Student: A tryptophan near the target's N-terminus stands out at this site, beside a patch rich in leucines. The target is a GreA/GreB family elongation factor from Bradyrhizobium: MISDTTAWSSAVRLGCEVKFVEIGTSHLRRGRLVLPDETRTANCISVLSPIGTALLGLGPGQSIRWTERGRERSLAVLEVRASGVSPQT

The starting design is a 93-residue minibinder: PSEEEKKLEQLKFKIEYILEKLSKLAERVKDKEIKEDIMVLIFVIPPYADALYRKAKKKKKKKENDNDYEFPYNEQLLQVTLSRAEKLIKELQ

Structure prediction before any mutation:
Amino acid sequence: MISDTTAWSSAVRLGCEVKFVEIGTSHLRRGRLVLPDETRTANCISVLSPIGTALLGLGPGQSIRWTERGRERSLAVLEVRASGVSPQT
Amino acid sequence: PSEEEKKLEQLKFKIEYILEKLSKLAERVKDKEIKEDIMVLIFVIPPYADALYRKAKKKKKKKENDNDYEFPYNEQLLQVTLSRAEKLIKELQ
């Protein structure tokens, strides 16, 4: 039985625009999660990049910490917006 | 087989199991957005898994050429992605 309150649909997904903060830099970032061959425009983040993979499946208010080559990285998701492409179909 | 090799085989089995579950769910799920969520995980997990297998098999000796490009190994991101896949699978059961 699937719970209404835990639907994956509210998380970062392919095509979503994500507003997030890189911990340590205090820098606000925005980007749209895309496939690697779709990084044609600014602010696209590949799902295969470390940041893109880290974001996938996170919801607003969630964070993740991981290590890259001995350095810790951390992201906190502030906002997830479905892309506007859904109305096109 | 060493303790590390046994852990790798158990992780390999888990990865293959998750990918099989995702693949079967993708065939049955009707919602296009949920189906895409599943397909994205099927797309993302294998490169991380392959990097893990490659690192484990080549741990004794790695090519010394700096020109050898490999998808970066990152077990933490693999484990996170597997957990996200398990969550999605549970929600769709």

What does it touch?

Tutor: Binder helix 2 lies against target Arg13, Leu14, Val47, Leu48, Thr53 and Leu56, while helix 3 reaches Ala54, Ile64 and Trp66. All structures here, and all verdicts on binding, come from calculation rather than measurement. Each round mutates the binder, starting from the best design so far.

Student: Round one makes L41F and F71M. Leu41 grazes target Leu56, and Phe71 rests on target Leu48. What happens?

Tutor: Computed binding goes up, and both mutations stay. Met71 keeps the Leu48 contact, while Phe41 packs against target Trp8 and Leu56, plausibly because its ring bridges the two. Binder Asp37 also gains a hydrogen bond to Trp8.

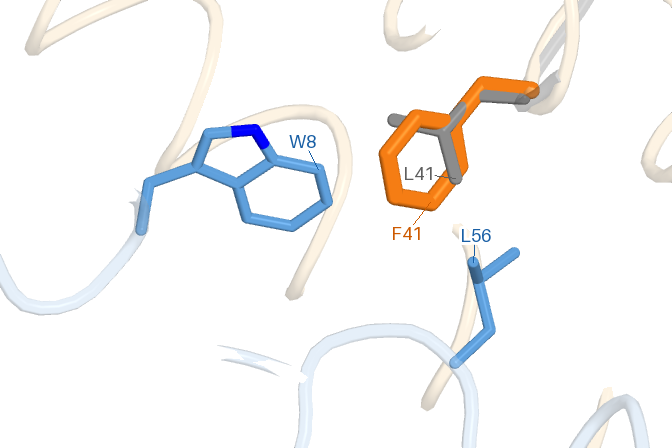
L41F beside target Trp8 and Leu56, with the old side chain gray, the new one orange and target residues blue. Throughout, dashed lines are the polar contacts of just the one model drawn; the text follows the consensus of the predictions, so the two can differ.

Student: What about N74L with L88F? Asn74 hydrogen-bonds to the backbone of target Thr67, and Leu88 sits against target Trp8.

Tutor: Predicted binding is far weaker. Phe88 still meets Trp8, but Leu74 makes no lasting contact, and binder Phe41 loses target Leu56. Leucine's side chain cannot hydrogen-bond, which may explain part of the drop.

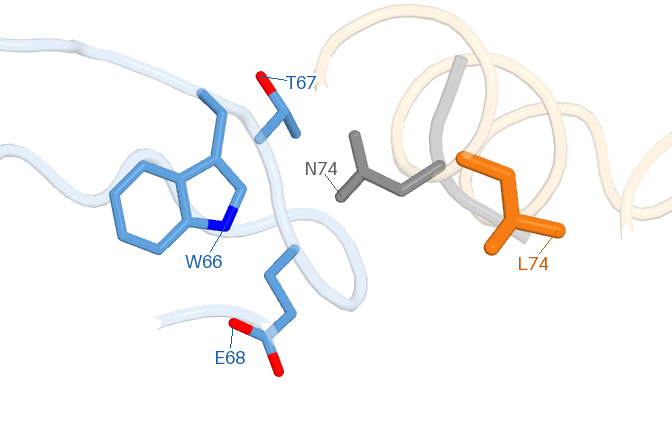
N74L near target Trp66, Thr67 and Glu68.

Student: Next come N74S, V80A, R84I and K87R. On the target, Asn74 bonds to Thr67, Val80 meets Ile64 and Lys87 brushes Ala7. Arg84 hydrogen-bonds to the backbone of Ala54 and Leu56.

Tutor: The calculation strongly disfavors them. Ser74, Ala80 and Arg87 only skim the target, and Ile84 contacts Trp8 and Gly57 without hydrogen bonds. Losing the backbone bonds from both 74 and 84 is a likely cost.

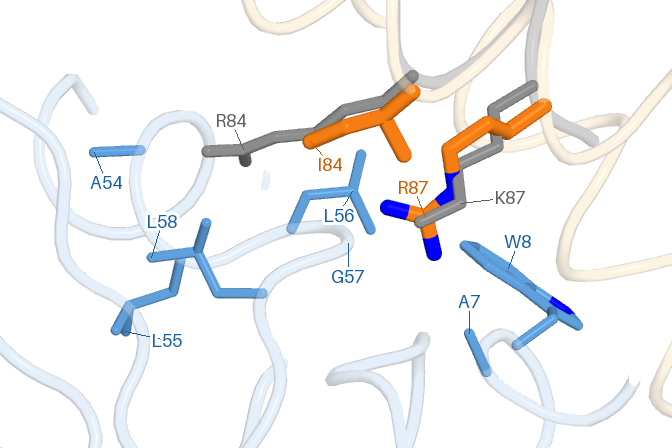
R84I and K87R with target Ala7, Trp8 and Ala54 through Leu58.

Student: And F41H, L77Y, R84F and E91Q? Phe41 and Arg84 hold the contacts just described, Leu77 nestles against target Pro50, Ala54 and Trp66, and Glu91 lightly touches target Thr5, Ala7 and Trp8.

Tutor: The modelled interaction gets much weaker. No reliable complex emerges, so there are no contacts to single out a cause.

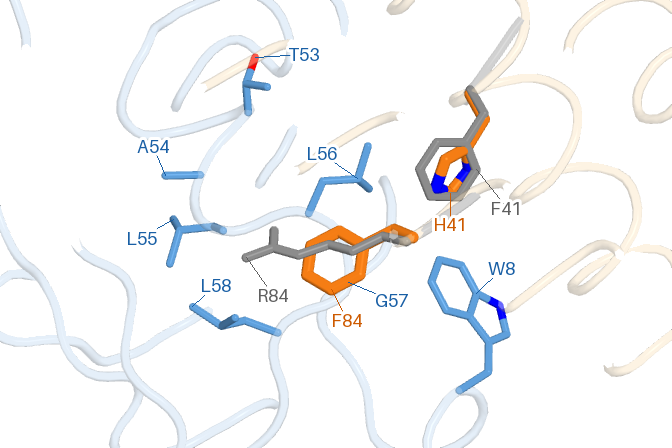
R84F and F41H laid onto the earlier pose, near target Trp8 and Thr53 through Leu58.

Student: Round five pairs F43L with Q76T. Phe43 covers target Leu35, Pro36, Val47 and Leu48. Gln76 leans on target Trp66 and hydrogen-bonds to the Thr67 backbone.

Tutor: This is predicted to impair binding. Leu43 hardly reaches its patch, and Thr76 keeps Trp66 but loses the bond. Both side chains are smaller, and either could be responsible.

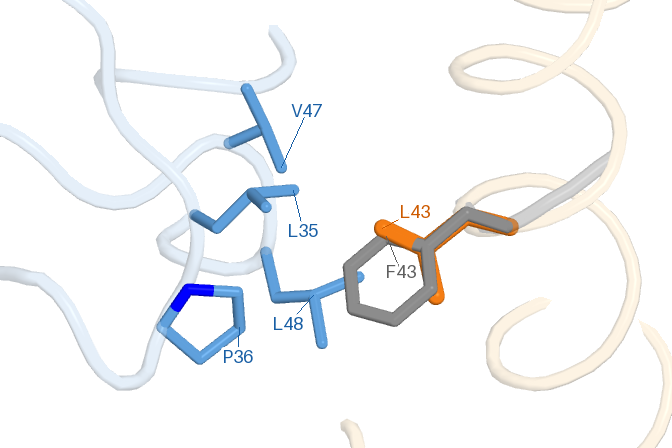
F43L facing target Leu35, Pro36, Val47 and Leu48.

Student: How do Y48H and Y53K fare? Binder Tyr48 packs against and hydrogen-bonds to target Thr53, while binder Tyr53 has no regular target partner.

Tutor: Computed binding goes down. His48 preserves both interactions and Lys53 stays clear of the target, so the contacts leave this unexplained.

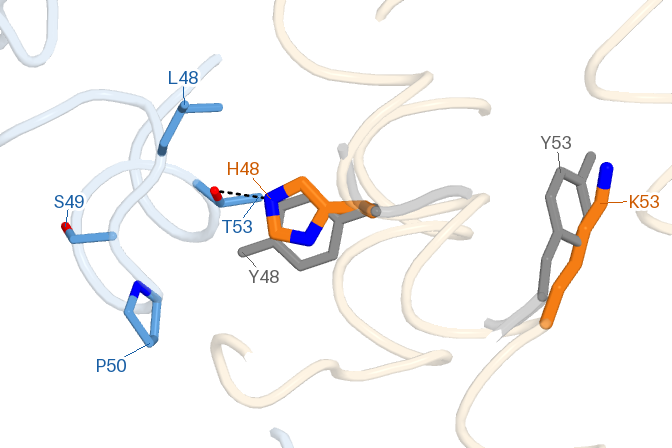
Y48H and Y53K, with target Leu48, Ser49, Pro50 and Thr53.

Student: Now F41W, V44I, L77I and R84Y. Val44 sits on target Val47 and Leu48, and the others on Trp8, Trp66 and the stretch around Leu56.

Tutor: Predicted binding is much weaker, with no dependable placement of the binder. Added bulk might crowd the interface, but that is a guess.

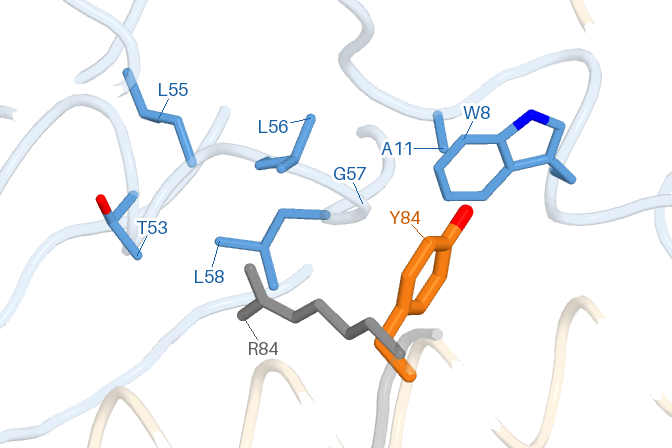
R84Y laid onto the earlier pose, near target Trp8 and Leu55 through Leu58.

Student: Round eight has E3P, Y48H and T81A. Glu3 is off the interface, Tyr48 bonds to target Thr53, and Thr81 just brushes it.

Tutor: The modelled interaction gets stronger, and all three carry forward. His48 keeps the bond, Pro3 and Ala81 add no contacts, and binder Glu91 gains a hydrogen bond to the target's Trp8 backbone. No mutation gets sole credit, but histidine's success here casts suspicion on Y53K in round six.

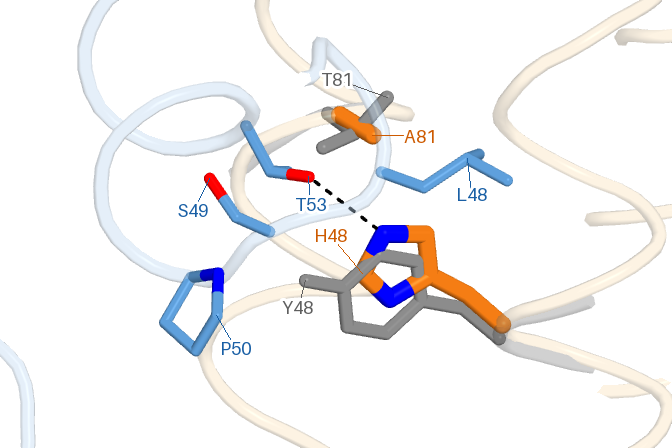
Y48H and T81A near target Leu48, Ser49, Pro50 and Thr53.

Student: What of V80M, R84N and L88A? Val80 now only skims target Thr53 and Ile64, Arg84 has its two backbone bonds, and Leu88 meets target Trp8.

Tutor: Computed binding falls sharply, and the binder shifts. Met80 packs against Ile64 and Ala88 against Trp8, but Asn84 bonds only to target Leu56, and binder Glu91 loses its new bond. Asparagine may be too short to replace arginine.

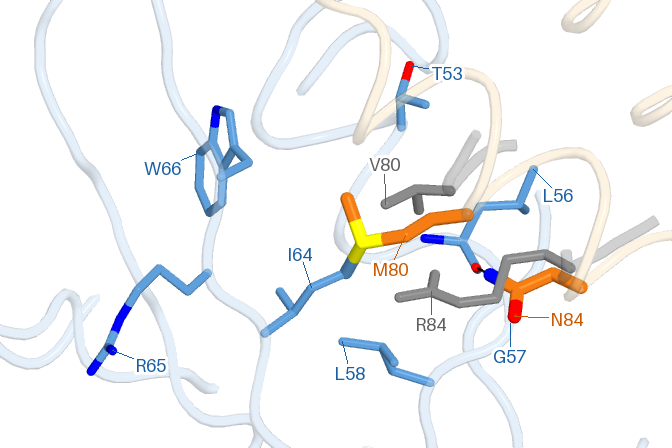
R84N and V80M with target Leu56, Gly57, Leu58 and Ile64.

Student: Suppose F43L comes with V80A. Phe43 still covers the patch around target Val47, and Val80 skims target Thr53 and Ile64.

Tutor: Predicted binding is about the same, so neither is kept. Both replacements touch the target only faintly, while binder Glu36 picks up target Leu14. The ring at 43 seems dispensable in this setting.

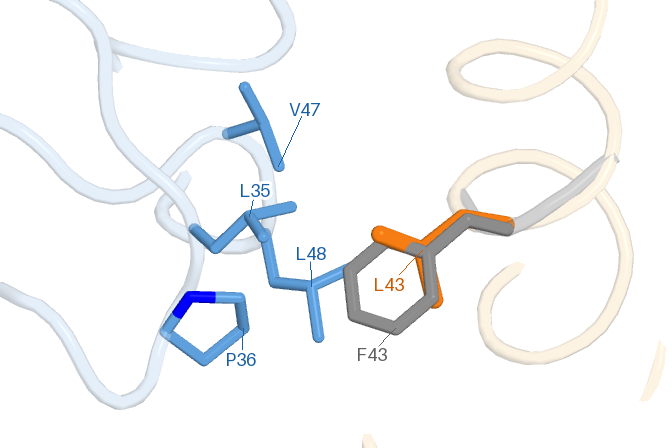
F43L beside target Leu35, Pro36, Val47 and Leu48.

Student: And K6I with K55E, where neither lysine has a steady partner on the target?

Tutor: Computed binding hardly moves, and the design stays as it was. The new residues also miss the target, which probably explains it.

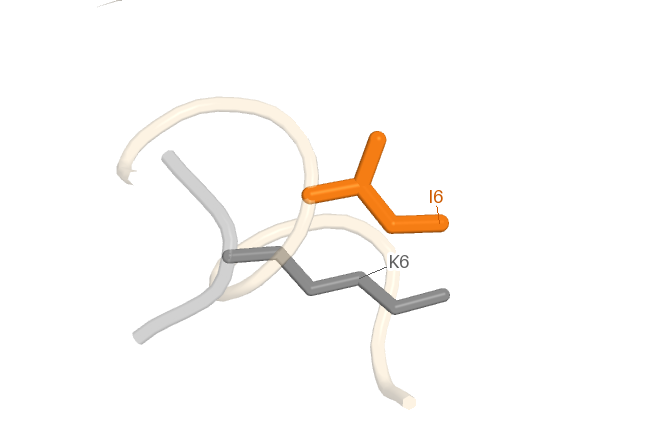
K6I, with no target residue close enough to draw.

Student: Round twelve brings F43M, H48L, M71S and Q76L. On the target, Phe43 and Met71 share Leu48, His48 bonds to Thr53, and Gln76 contacts Trp66 and bonds to Thr67.

Tutor: These are heavily disfavored by the calculation, which finds no convincing complex. Removing two hydrogen-bonding side chains while trimming the packing may be too much at once.

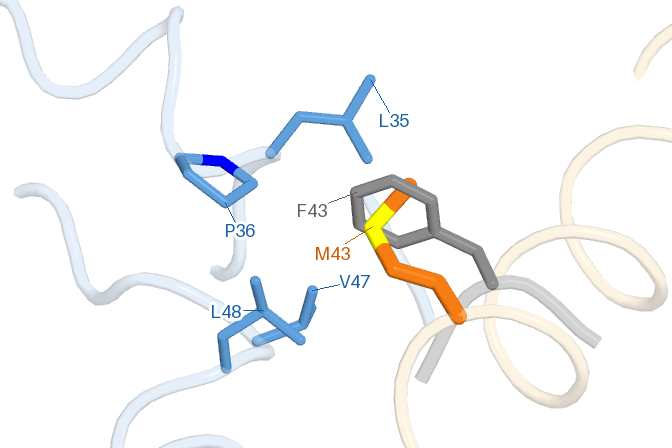
F43M near target Leu35, Pro36, Val47 and Leu48.

Student: Consider E33M, I34V, D37H and K90N. Glu33 and Asp37 form salt bridges with target Arg13, and Asp37 also hydrogen-bonds to target Trp8. Ile34 grazes Trp8, and Lys90 has no stable contact.

Tutor: The modelled interaction gets weaker. Met33 and Val34 settle against Trp8, but binder Phe41 loses it, and His37 merely rests on Arg13. Both salt bridges and the hydrogen bond disappear, a plausible cost.

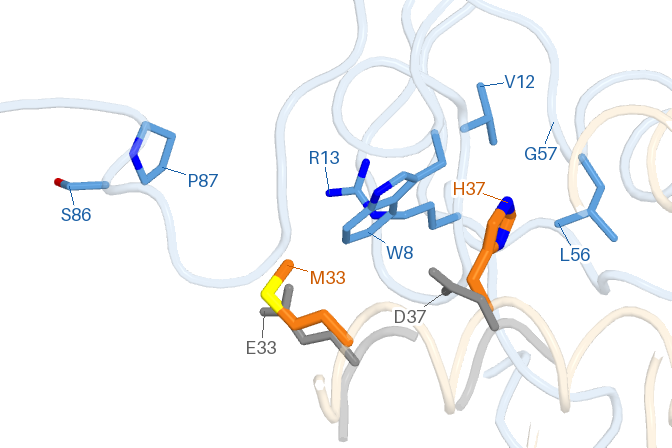
D37H and E33M with target Trp8, Val12 and Arg13.

Student: Then E33Q and R84K? Glu33 pairs with target Arg13, and Arg84 bonds to the backbone of target Ala54 and Leu56.

Tutor: They are predicted to impair binding. Lys84 keeps both bonds, while neutral Gln33 touches Arg13 without a salt bridge. The lost charge may matter, or lysine may imitate arginine imperfectly.

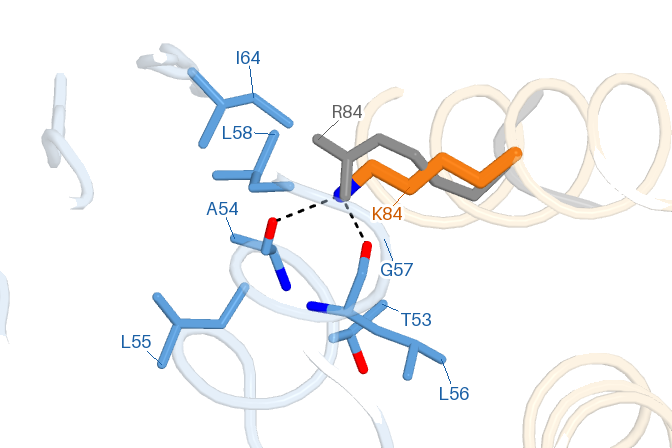
R84K with target Ala54, Leu56, Gly57 and Leu58.

Student: What about E33K, F41Y and L77W? Glu33 has that salt bridge, Phe41 spans target Trp8 and Leu56, and Leu77 fits among target Pro50, Thr53, Ala54 and Trp66.

Tutor: Computed binding drops steeply, and no trustworthy pose remains. Lysine could repel Arg13, and tryptophan could overfill the space at 77, though neither idea is tested alone.

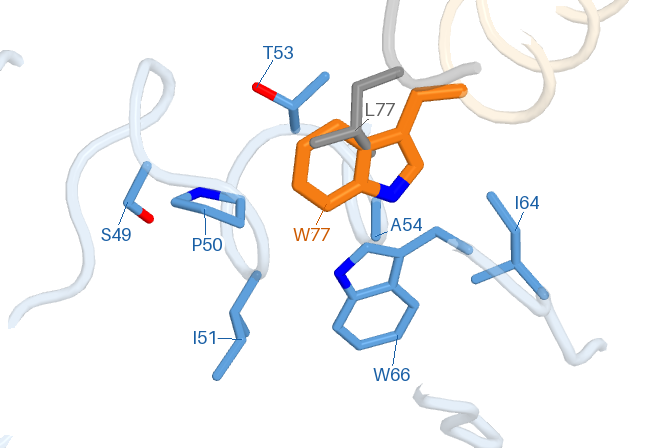
L77W among target Pro50, Thr53, Ala54 and Trp66.

Student: Round sixteen is V80L with A81G. Both old residues brush target Thr53, and Val80 also brushes target Ile64.

Tutor: Predicted binding is weaker, even though Leu80 packs against target Ala54 and Ile64. Gly81 loses contact, and glycine's flexibility may loosen the helix.

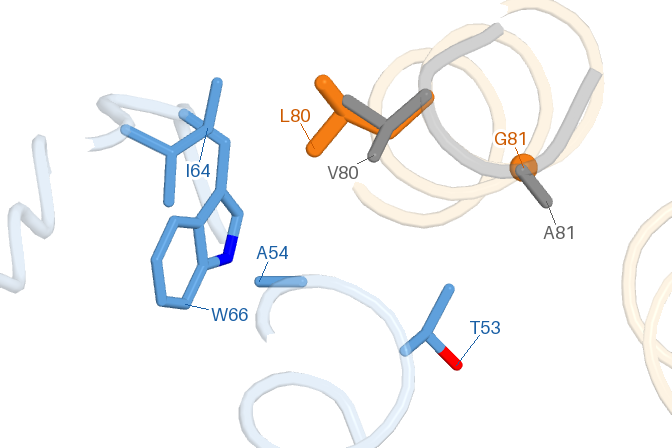
V80L and A81G near target Thr53, Ala54, Ile64 and Trp66.

Student: Next are K32P, P72E, Q76T and V80A. Lys32 and Pro72 make no steady contact, Gln76 engages target Trp66 and Thr67, and Val80 lies loosely near target Ile64.

Tutor: The set is predicted to improve binding and becomes the best design so far. Glu72 forms a salt bridge with target Arg69, an appealing explanation, though not isolated. Pro32 stays off the target, Ala80 grazes Ile64, and Thr76 keeps Trp66. The gain comes despite losing the Thr67 bonds from 76 and binder Asp37's salt bridge to target Arg13.

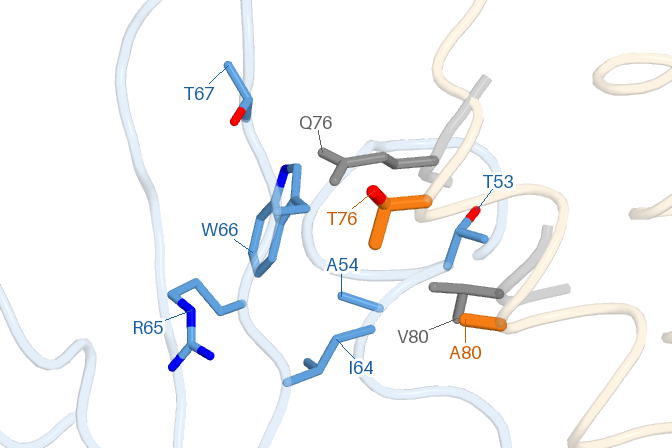
Q76T and V80A near target Ile64, Trp66 and Thr67.

Student: And P47E, K61G and E86Q? Only Pro47 touches the target, lightly, at Leu48.

Tutor: The modelled interaction is essentially unchanged, so none is kept. Glu47 packs against Leu48, but a charged group probably gains little beside leucine. The other two remain off the interface.

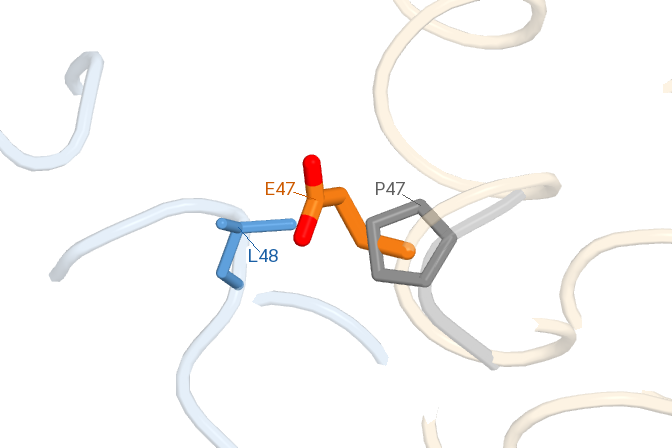
P47E beside target Leu48.

Student: Which design is best overall?

Tutor: The one from round seventeen, which also carries the mutations of rounds one and eight. Its predicted binding is far stronger than the start's, with a confidently modelled interface: PSPEEKKLEQLKFKIEYILEKLSKLAERVKDPEIKEDIMVFIFVIPPHADALYRKAKKKKKKKENDNDYEMEYNETLLQAALSRAEKLIKELQ

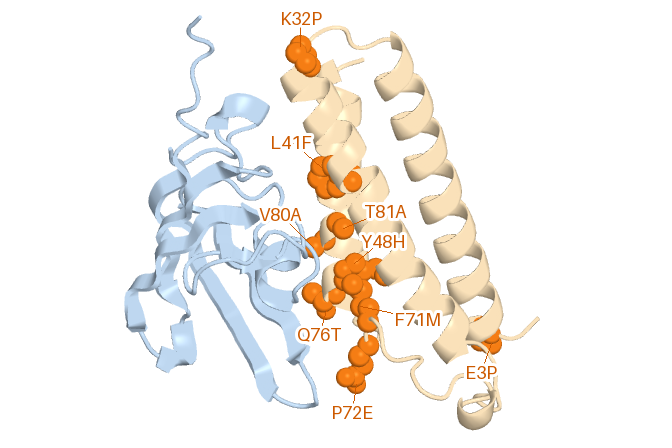
The final complex, with the target pale blue, the binder pale orange and side chains that differ from the start as orange spheres.

Student: So what does this target want from a binder?

Tutor: The predictions favor a fitted hydrophobic center: binder Phe41 and Leu88 against target Trp8, Val40 on Leu14 and Leu56, Phe43 and Val44 on Val47 and Leu48, and Leu77 among Pro50, Ala54 and Trp66.

Around it they favor hydrogen bonds: binder Arg84 to the target backbone at Ala54 and Leu56, Asn74 to that of Thr67, His48 to Thr53, and Asp37 and Glu91 to Trp8. Acidic residues appear to suit target Arg69 and Arg13, and small side chains suffice at binder positions 76, 80 and 81.

They argue against replacing binder Arg84, Asn74, Phe41 or Leu77, or removing the charge at Glu33. Every such variant has weaker computed binding, but each carries other mutations too, so these warnings rest on patterns across rounds.